Mutations of an antibody Fv directed at a PH domain-containing protein

The target was a PH domain-containing protein from Pseudomonadota, possibly a single domain of it: MAQVTELSKIRVPLGGQQIELQQIDHAEDGMSLLRIRIREGRRFTIFDIDPDTAQQWAQAMQHWADSQRRA

The starting Fv, with VH and VL each numbered sequentially, was: VH: QVQLVQSGAEVKKPGSSVKVSCKASGGNISYLLISWVRQAPGQGLEWMGGILRYLDILNYAQKFQGRVTITADESTSTAYMELSSLRSEDTAVYYCARDRVQRDGNIWTLDLLLDIWGQGTTVTVSS VL: QSALTQPASVSASPGQSITISCTGTSSDIGDGDIGSWYQQHPGKAPKLLIFDVNKRASGVSHRFSGSKSGNTASLTISGLQAEDEADYYCASLDDSERYVFGTGTKVTVL

Predicted complex (target, then binder):
């Protein structure tokens, strides 16, 4: 049975979606995964990513956000 | 096609526990989101909780928190709901029902629609 | 204990149309949506009729339609028939991923 740890929850003001991040730890002491949960009304979309993918995605999102502050 | 078959009627004394089973055929219980819903005589539907074993999802209605335990056994393809400290007001028909779940590779979509229902299990709590 | 309010009963003659309302508050349903409807005949398990506000489940008659305005969802049964005599429940999901059912409406065909 995996252990689930709540990390963050962000509400998107434009569309009202909730984006939730959780840590998933398996009993075998394997690599922790980052679970991404996106809620839109009653529907949830769920997938897990590894730390390297999470890092790449976070860097891309930060870079884009920084570029928008000058427009 | 998935079918849900529940255990038979139960008569219980106040203060005891009941464990209702819900066997899934035509699917793997670990990939099904199974909810439990009860209905007291002459009353409406009341959601108790749900489980999706593969994603380690387990959620309980606040009213039943501390009295209800929901589990799933992959080897027998059976979900269970156990309600403890029974009172006369727990007399009801207990249903299991499947929520619709879609999977595309590693992406899961939970639509939270109770589209397949078991036949119900009558639990009577009397002294 | 229900967060979604429905009329206790509605009746009409065969061939008429009826509408059942289902009202929640933003605090009861959070960011969730009143989006599904279930039919229950006496002694039977509930059956899904409508999901995503206005989509019919497989095999459900086109006489059933759903709509929503604000915190109120509506189920309309047109061309009322004797077999439509049943209890009807709306449902939503709160912010804690918990299912919330309406209080239920008994439909009587006169």
């Amino acid at each position: 049975m995996a252990q689930v740890t709540e990390l963050s929850k962000i509400r998107v003001p434009l569309g009202g979606q909730q984006i939730e991040l959780q840590q998933i730890d398996h009993a075998e002491d394997g690599m922790s995964l980052l679970r991404i949960r996106i809620r839109e009304g009653r529907r949830f979309t769920i997938f897990d990513i590894d730390p390297d993918t999470a890092q790449q995605w976070a860097q891309a999102m930060q870079h884009w956000a920084d570029s928008q502050r000058r427009a | 096609q998935v079918q849900l078959v529940q255990s038979g009627a139960e008569v219980k004394k106040p203060g005891s526990s009941v464990k209702v089973s819900c066997k899934a055929s035509g699917g793997n219980i670990s990939y099904l989101l199974i909810s439990w819903v009860r209905q007291a005589p002459g009353q409406g539907l009341e959601w108790m909780g749900g489980i999706l074993r593969y994603l380690d999802i387990l959620n309980y209605a606040q009213k039943f928190q501390g009295r209800v335990t929901i589990t799933a056994d992959e080897s027998t393809s059976t979900a269970y709901m156990e309600l403890s400290s029974l009172r006369s007001e727990d007399t009801a028909v207990y249903y299991c029902a499947r929520d619709r779940v879609q999977r595309d590779g590693n992406i899961w979509t939970l639509d939270l629609l109770l589209d397949i229902w078991g036949q119900g299990t009558t639990v009577t709590v009397s002294s | 204990q229900s967060a979604l309010t429905q009329p206790a009963s509605v009746s009409a003659s065969p061939g008429q149309s009826i509408t059942i309302s289902c009202t929640g508050t933003s605090s009861d349903i959070g960011d969730g949506d009143i989006g599904s409807w279930y039919q229950q005949h006496p002694g039977k398990a509930p059956k899904l009729l409508i999901f995503d506000v206005n989509k019919r489940a497989s095999g459900v008659s086109h006489r059933f339609s759903g709509s929503k305005s604000g915190n109120t969802a509506s189920l309309t049964i047109s061309g009322l028939q004797a077999e439509d005599e049943a209890d009807y429940y709306c449902a939503s999901l709160d912010d804690s991923e918990r299912y919330v059912f309406g209080t239920g409406t008994k439909v009587t065909v006169l």

All structures and binding effects described here, however plausible, were computed rather than measured.

1. With VL p.Gly32Trp, the Fv was predicted to bind far more avidly than the starting design. The CDR-L1 glycine had only grazed target Arg39, whereas the tryptophan lay against Arg39, Glu40 and Gly41, probably covering surface that had been left bare. Elsewhere, VH Leu112 gained a main-chain hydrogen bond with target Arg42, while VH Asp111 and VL Asp95 lost backbone bonds. This mutant became the reference, the design on which further mutations were made and against which they were judged.

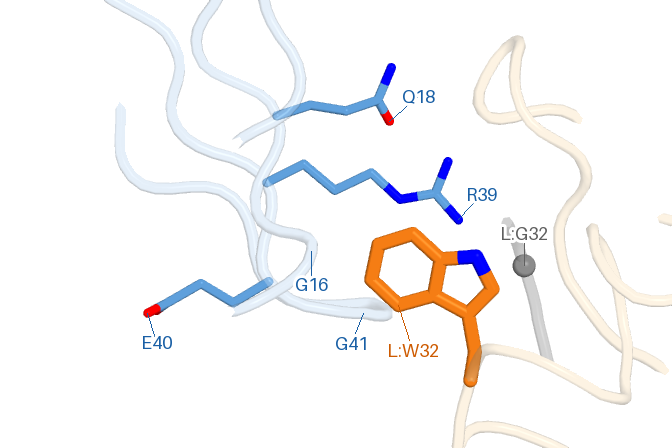
VL p.Gly32Trp near target Arg39, Glu40 and Gly41, with the old binder laid onto the new pose, the old side chain gray, the new one orange and target residues blue. The close-ups each come from a single predicted structure, whose polar contacts are dashed; the discussion ignores those that don't recur across predictions.

2. The modelled grip of the VH p.Asp56Met/p.Trp108Met mutant loosened. In CDR-H2, Met56 reached target Ile24 and His26 but gave up the aspartate's contact with target Met1 and its hydrogen bond to the Ala2 backbone. In CDR-H3, Met108 preserved the main-chain bond with target Ile46. Either the lost polar contact or the missing aromatic ring could have been responsible, and neither mutation was kept.

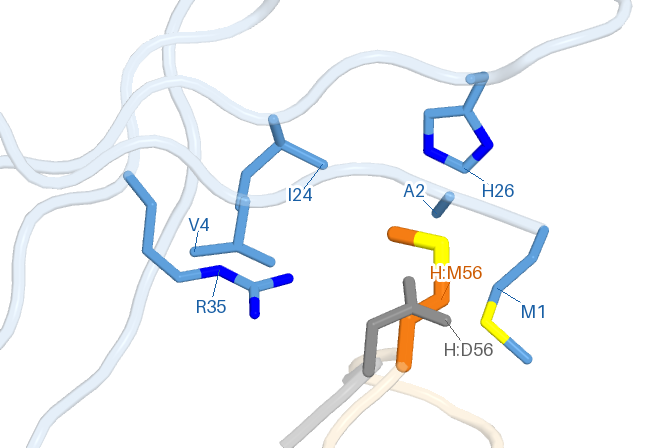
VH p.Asp56Met with target Met1, Ala2, Ile24 and His26.

3. Of the reference and the VH p.Asp56Ser/VL p.Ile34Asp mutant, the better predicted binder was the mutant. VH Ser56 retained the contacts with target Met1 and Ala2, including the hydrogen bond, so these required no negative charge. In CDR-L1, Asp34 stayed against target Arg42 but lost the isoleucine's contact with Gly41. An acid may have suited these arginine-rich surroundings, although the two contributions could not be separated. Both mutations entered the reference.

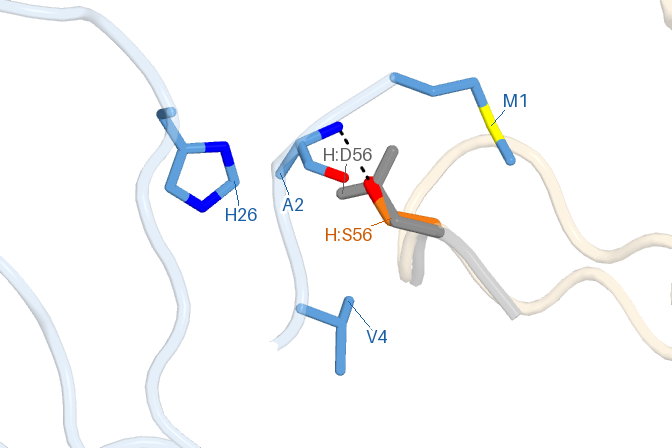
VH p.Asp56Ser beside target Met1, Ala2, Val4 and His26.

4. According to the model, VL p.Glu97Asp likely diminished binding. The shorter CDR-L3 acid kept the salt bridge with target Arg37 and the contact with Phe44, added a bridge to Arg39, and no longer sat close to the like charge of target Glu20. These apparently favorable changes did not explain the result. Glutamate was retained.

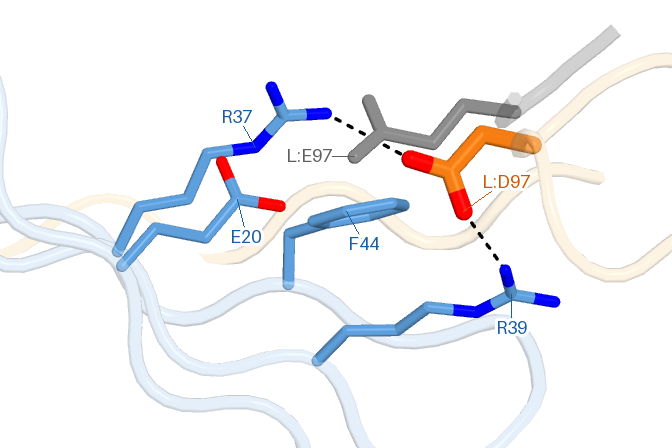
VL p.Glu97Asp among target Glu20, Arg37, Arg39 and Phe44.

5. An Fv carrying VL p.Asp52Arg was expected to underperform the reference. Reversing this CDR-L2 charge removed a salt bridge with target Arg42 and placed a cation near target Arg43. VH Asp111 also lost its bridge to Arg42. New contacts from VH Asn106 and Ile107 apparently could not offset the poorer charge match, and the mutation was dropped.

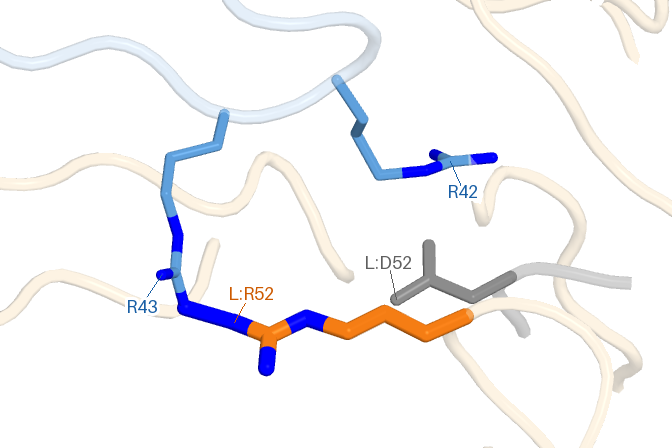
VL p.Asp52Arg with target Arg42 and Arg43.

6. With VH p.Leu113Ala, predicted binding was far weaker. The CDR-H3 leucine had rested against target Arg42, which alanine scarcely reached. That arginine also lost its salt bridge with VH Asp111 and its main-chain bond with VH Leu112, suggesting that Leu113 helped to hold it in place for other partners. The reference stood.

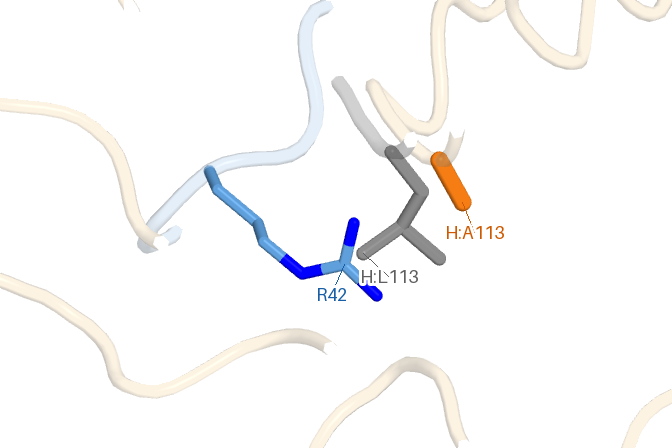
VH p.Leu113Ala next to target Arg42.

7. The computed hold of the VH p.Leu113Val mutant slackened. Valine still contacted target Arg42, and VL Trp32 gained a contact with target Arg11, so the contacts alone did not account for the decline. The shorter, β-branched side chain may have replaced leucine only in part, consistent with a milder penalty than that of alanine. Leucine stayed.

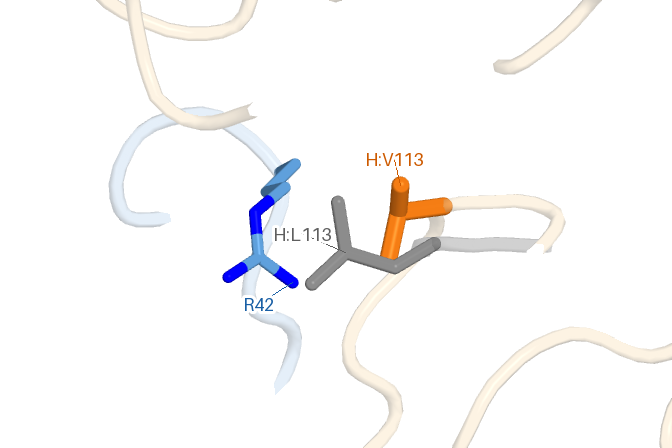
VH p.Leu113Val next to target Arg42.

8. Between the reference and the VL p.Asp34Pro mutant, the prediction favored neither. Proline gave up the aspartate's contact with target Arg42 and formed no stable replacement. This CDR-L1 contact therefore seemed dispensable, unless a stiffer loop compensated for its loss. The reference kept aspartate.

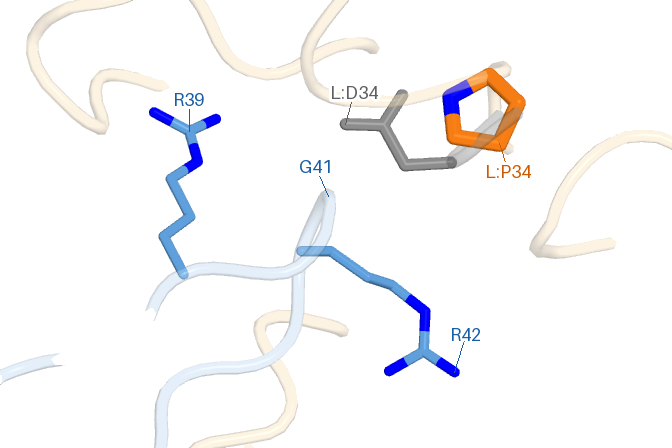
VL p.Asp34Pro with target Arg39, Gly41 and Arg42.

9. The model indicated that VH p.Trp108Lys/VL p.Asp34Glu greatly diminished binding. VL Glu34 formed a salt bridge with target Arg39 and a hydrogen bond to the Arg42 backbone, and VH Lys108 maintained the main-chain bond with target Ile46. However, VH Leu55 and Leu110 lost their packing against target Arg35 and Ile46, respectively. Exchanging a large aromatic residue for a cation may have unsettled nearby packing, but this was not tested alone. Both mutations were discarded.

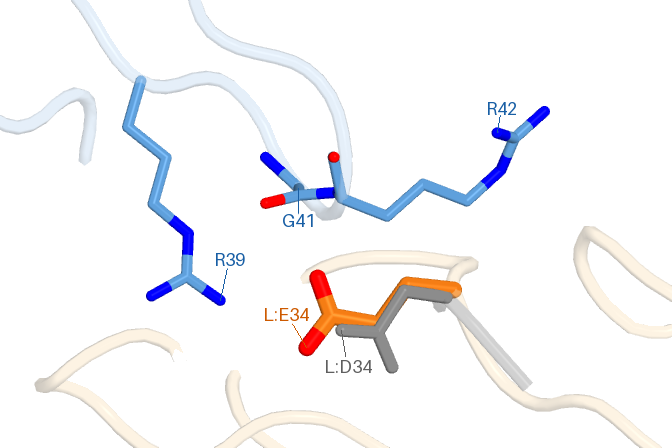
VL p.Asp34Glu near target Arg39, Gly41 and Arg42.

10. With VH p.Ser56Leu included, the Fv was expected to fall short of the reference. Leucine touched target Ala2 and Val4 but lost the contact with Met1 and could not hydrogen-bond to the Ala2 backbone. Together with the earlier methionine, this suggested that the target's N-terminus was better served by a small polar partner than by added hydrophobic bulk. Serine was retained.

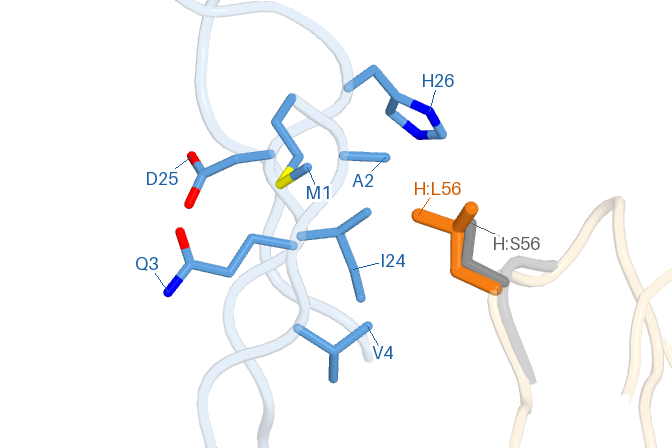
VH p.Ser56Leu beside target Met1, Ala2 and Val4.

11. With VH p.Leu112Pro, the Fv was predicted to bind less avidly. Proline lay against target Phe44 and Arg42, and its backbone still bonded to Arg42, but the leucine's bond to the main chain of that arginine disappeared. Proline lacks an amide hydrogen and restricts backbone angles, so it may have distorted this stretch of CDR-H3. It was not adopted.

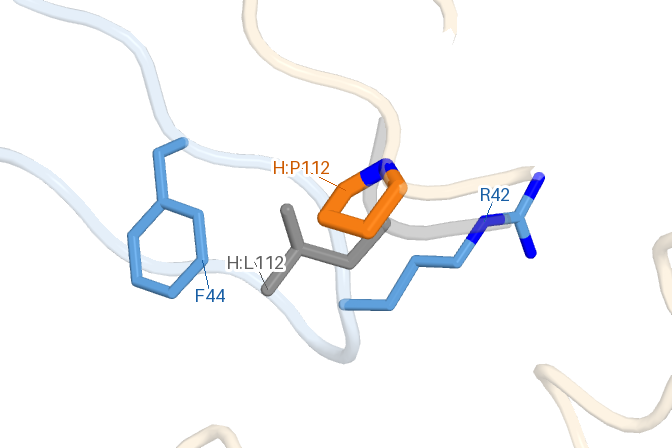
VH p.Leu112Pro with target Arg42 and Phe44.

12. The modelled grip of the VL p.Phe51Gln mutant neither tightened nor loosened appreciably. This framework position only brushed target Arg42, whether aromatic or polar, and probably lay too far toward the rim for the exchange to matter. The reference was unchanged.

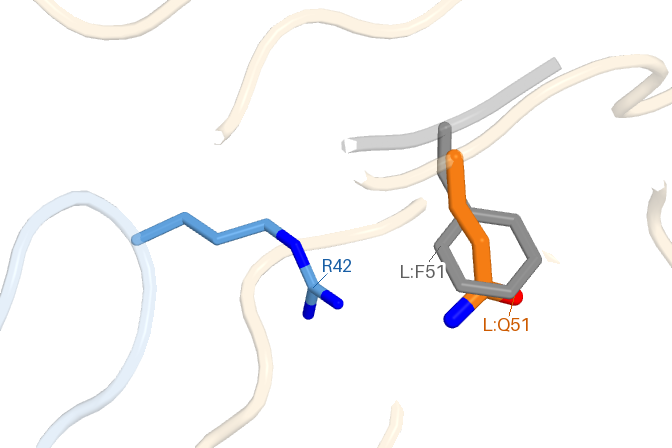
VL p.Phe51Gln near target Arg42.

13. Of the reference and the VH p.Ile107Thr/VL p.Asp52Val mutant, the reference was by far the better predicted binder. VH Thr107, like isoleucine, only skimmed target Thr45, Ile46 and Phe47. VL Val52 replaced the salt bridge to target Arg42 with simple packing, and VH Leu112 lost its main-chain bond to that residue. The missing acid was a plausible cause, given mutant 5, but an effect of threonine on CDR-H3 could not be excluded. Neither mutation was kept.

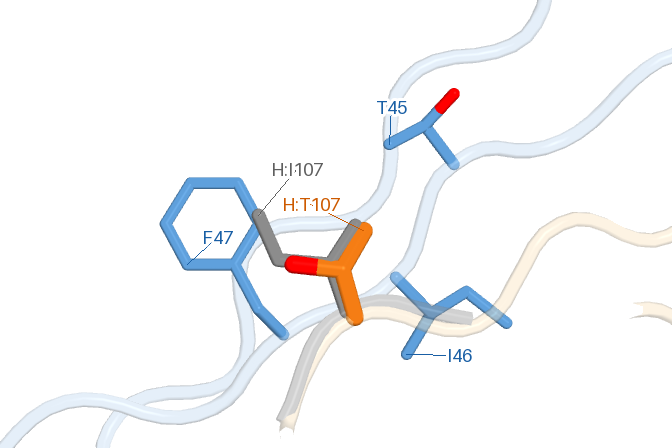
VH p.Ile107Thr alongside target Thr45, Ile46 and Phe47.

14. By the model's account, VH p.Asn106Leu likely weakened binding. Both residues made only glancing contact with target Ile46 and Phe47, leaving the result unexplained by the interface. Asparagine may have better suited the conformation or solvent exposure of CDR-H3, and it remained in place.

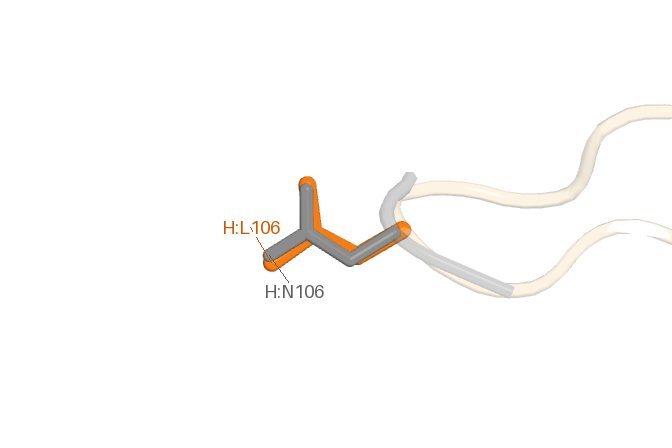
VH p.Asn106Leu, with no target residue close enough to be drawn.

15. An Fv bearing VH p.Trp108Glu/VL p.Asp95Tyr was expected to trail the reference by a wide margin. The backbone hydrogen bonds from VH position 108 to target Ile46 and from CDR-L3 position 95 to target Arg39 both survived, so the contacts offered no explanation. All three replacements of VH Trp108 had accompanied weaker predicted binding, though always alongside another mutation. The pair was rejected.

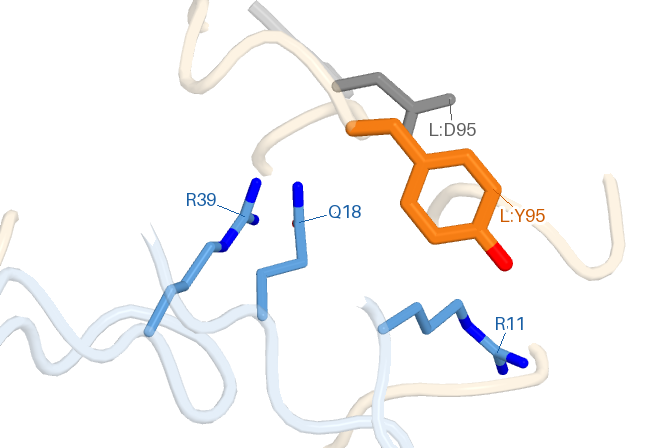
VL p.Asp95Tyr with target Arg11, Gln18 and Arg39.

16. With VH p.Ile57Glu/VL p.Asp34Glu, the Fv was predicted to bind much as before. In CDR-H2, Glu57 turned marginal contacts into salt bridges with target Arg35 and Arg37, while VL Glu34 again bridged to target Arg39 and bonded to the Arg42 backbone. The cost of desolvating the charges may have cancelled these gains, or the mutations may have offset each other. The result cast further suspicion on VH Lys108 in mutant 9, and the reference stood.

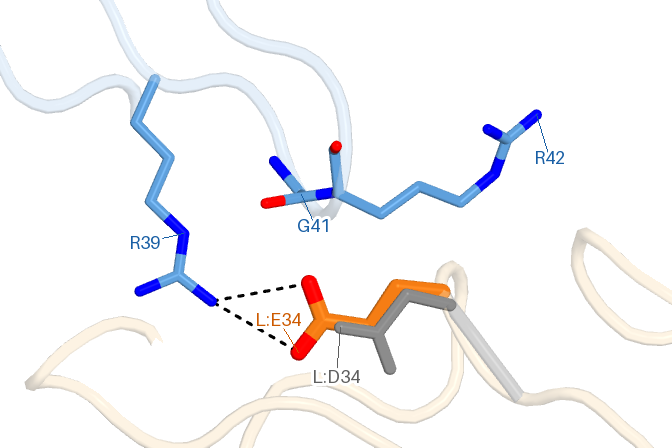
VL p.Asp34Glu beside target Arg39, Gly41 and Arg42.

17. The computed grip of the VH p.Thr109Trp/p.Leu112Tyr mutant tightened. In CDR-H3, Thr109 had leaned on target Arg43, whereas Trp109 lay against target Thr45 and hydrogen-bonded to it. VH Tyr112 stayed on target Phe44 but lost the main-chain bond with Arg42, to which the VH Asp111 backbone now bonded. VL Trp32 also gained contacts with target Gly16 and Gln17. The larger aromatic residues may have fitted the target strand better, although neither could be credited alone. Both were carried into the reference.

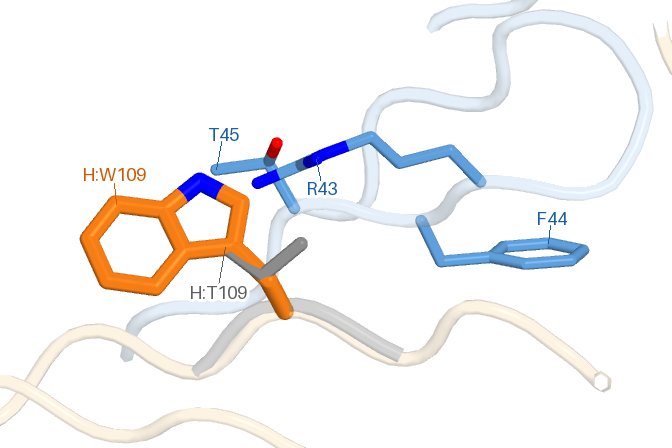
VH p.Thr109Trp along target Arg43, Phe44 and Thr45.

18. Between this reference and the VH p.Ile107Pro mutant, the prediction strongly favored the reference. Proline settled against target Phe47, which isoleucine had only grazed, and VL Asp52 gained a salt bridge with target Arg43. However, VH Trp109 lost its hydrogen bond to target Thr45, and VL Trp32 its contact with target Gln17. The constrained backbone may have shifted CDR-H3 at a cost exceeding the gains, and isoleucine was kept.

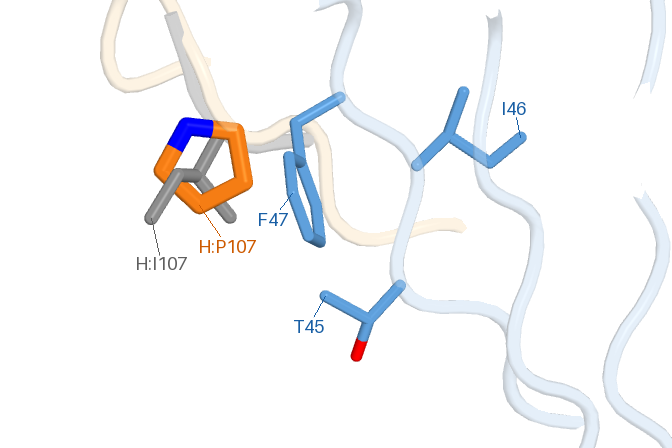
VH p.Ile107Pro with target Thr45, Ile46 and Phe47.

The best design overall was mutant 17, which combined VH p.Asp56Ser/p.Thr109Trp/p.Leu112Tyr with VL p.Gly32Trp/p.Ile34Asp. It was predicted to bind far better than the starting Fv, through a confidently modelled interface.

Its sequence was: VH: QVQLVQSGAEVKKPGSSVKVSCKASGGNISYLLISWVRQAPGQGLEWMGGILRYLSILNYAQKFQGRVTITADESTSTAYMELSSLRSEDTAVYYCARDRVQRDGNIWWLDYLLDIWGQGTTVTVSS VL: QSALTQPASVSASPGQSITISCTGTSSDIGDWDDGSWYQQHPGKAPKLLIFDVNKRASGVSHRFSGSKSGNTASLTISGLQAEDEADYYCASLDDSERYVFGTGTKVTVL

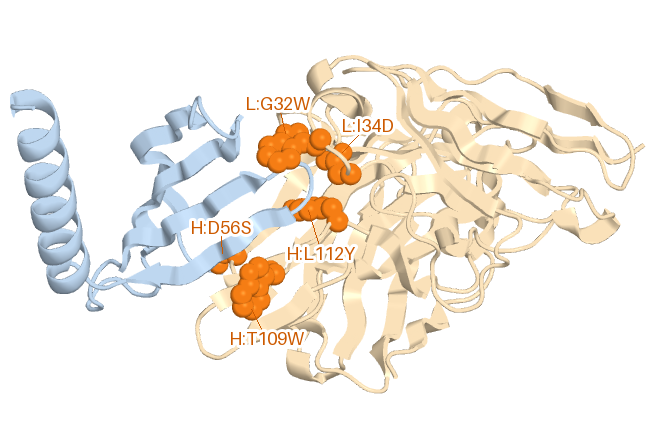
The final complex, with the target pale blue, the binder pale orange and the side chains that differ from the start shown as orange spheres.

Taken together, the predictions favored a binder whose CDR-H3 paired with the target strand, through main-chain bonds from VH Trp108 and Leu110 to target Ile46 and Phe44. Aromatic residues at VH 109 and 112, tested only together, suited target Thr45 and Phe44. Target Arg42 was best accommodated by leucine at VH 113, with the acids VH Asp111 and VL Asp52 as salt-bridge partners. Tryptophan at VL 32, over target Glu40 and Gly41, gave the largest predicted gain. The models also preferred a small hydrogen-bonding residue at VH 56, facing the target's N-terminus, and glutamate over aspartate at VL 97, facing target Arg37. VL 34 and 51 appeared more tolerant.

The predictions disfavored proline at VH 107 or 112, a smaller side chain at VH 113, leucine at VH 56 or 106, a positive charge at VL 52 and, less certainly, any replacement of VH Trp108. Although this face of the target was rich in arginine, extra salt bridges did not in themselves improve predicted binding, which appeared to depend more on aromatic coverage and an undisturbed CDR-H3 backbone.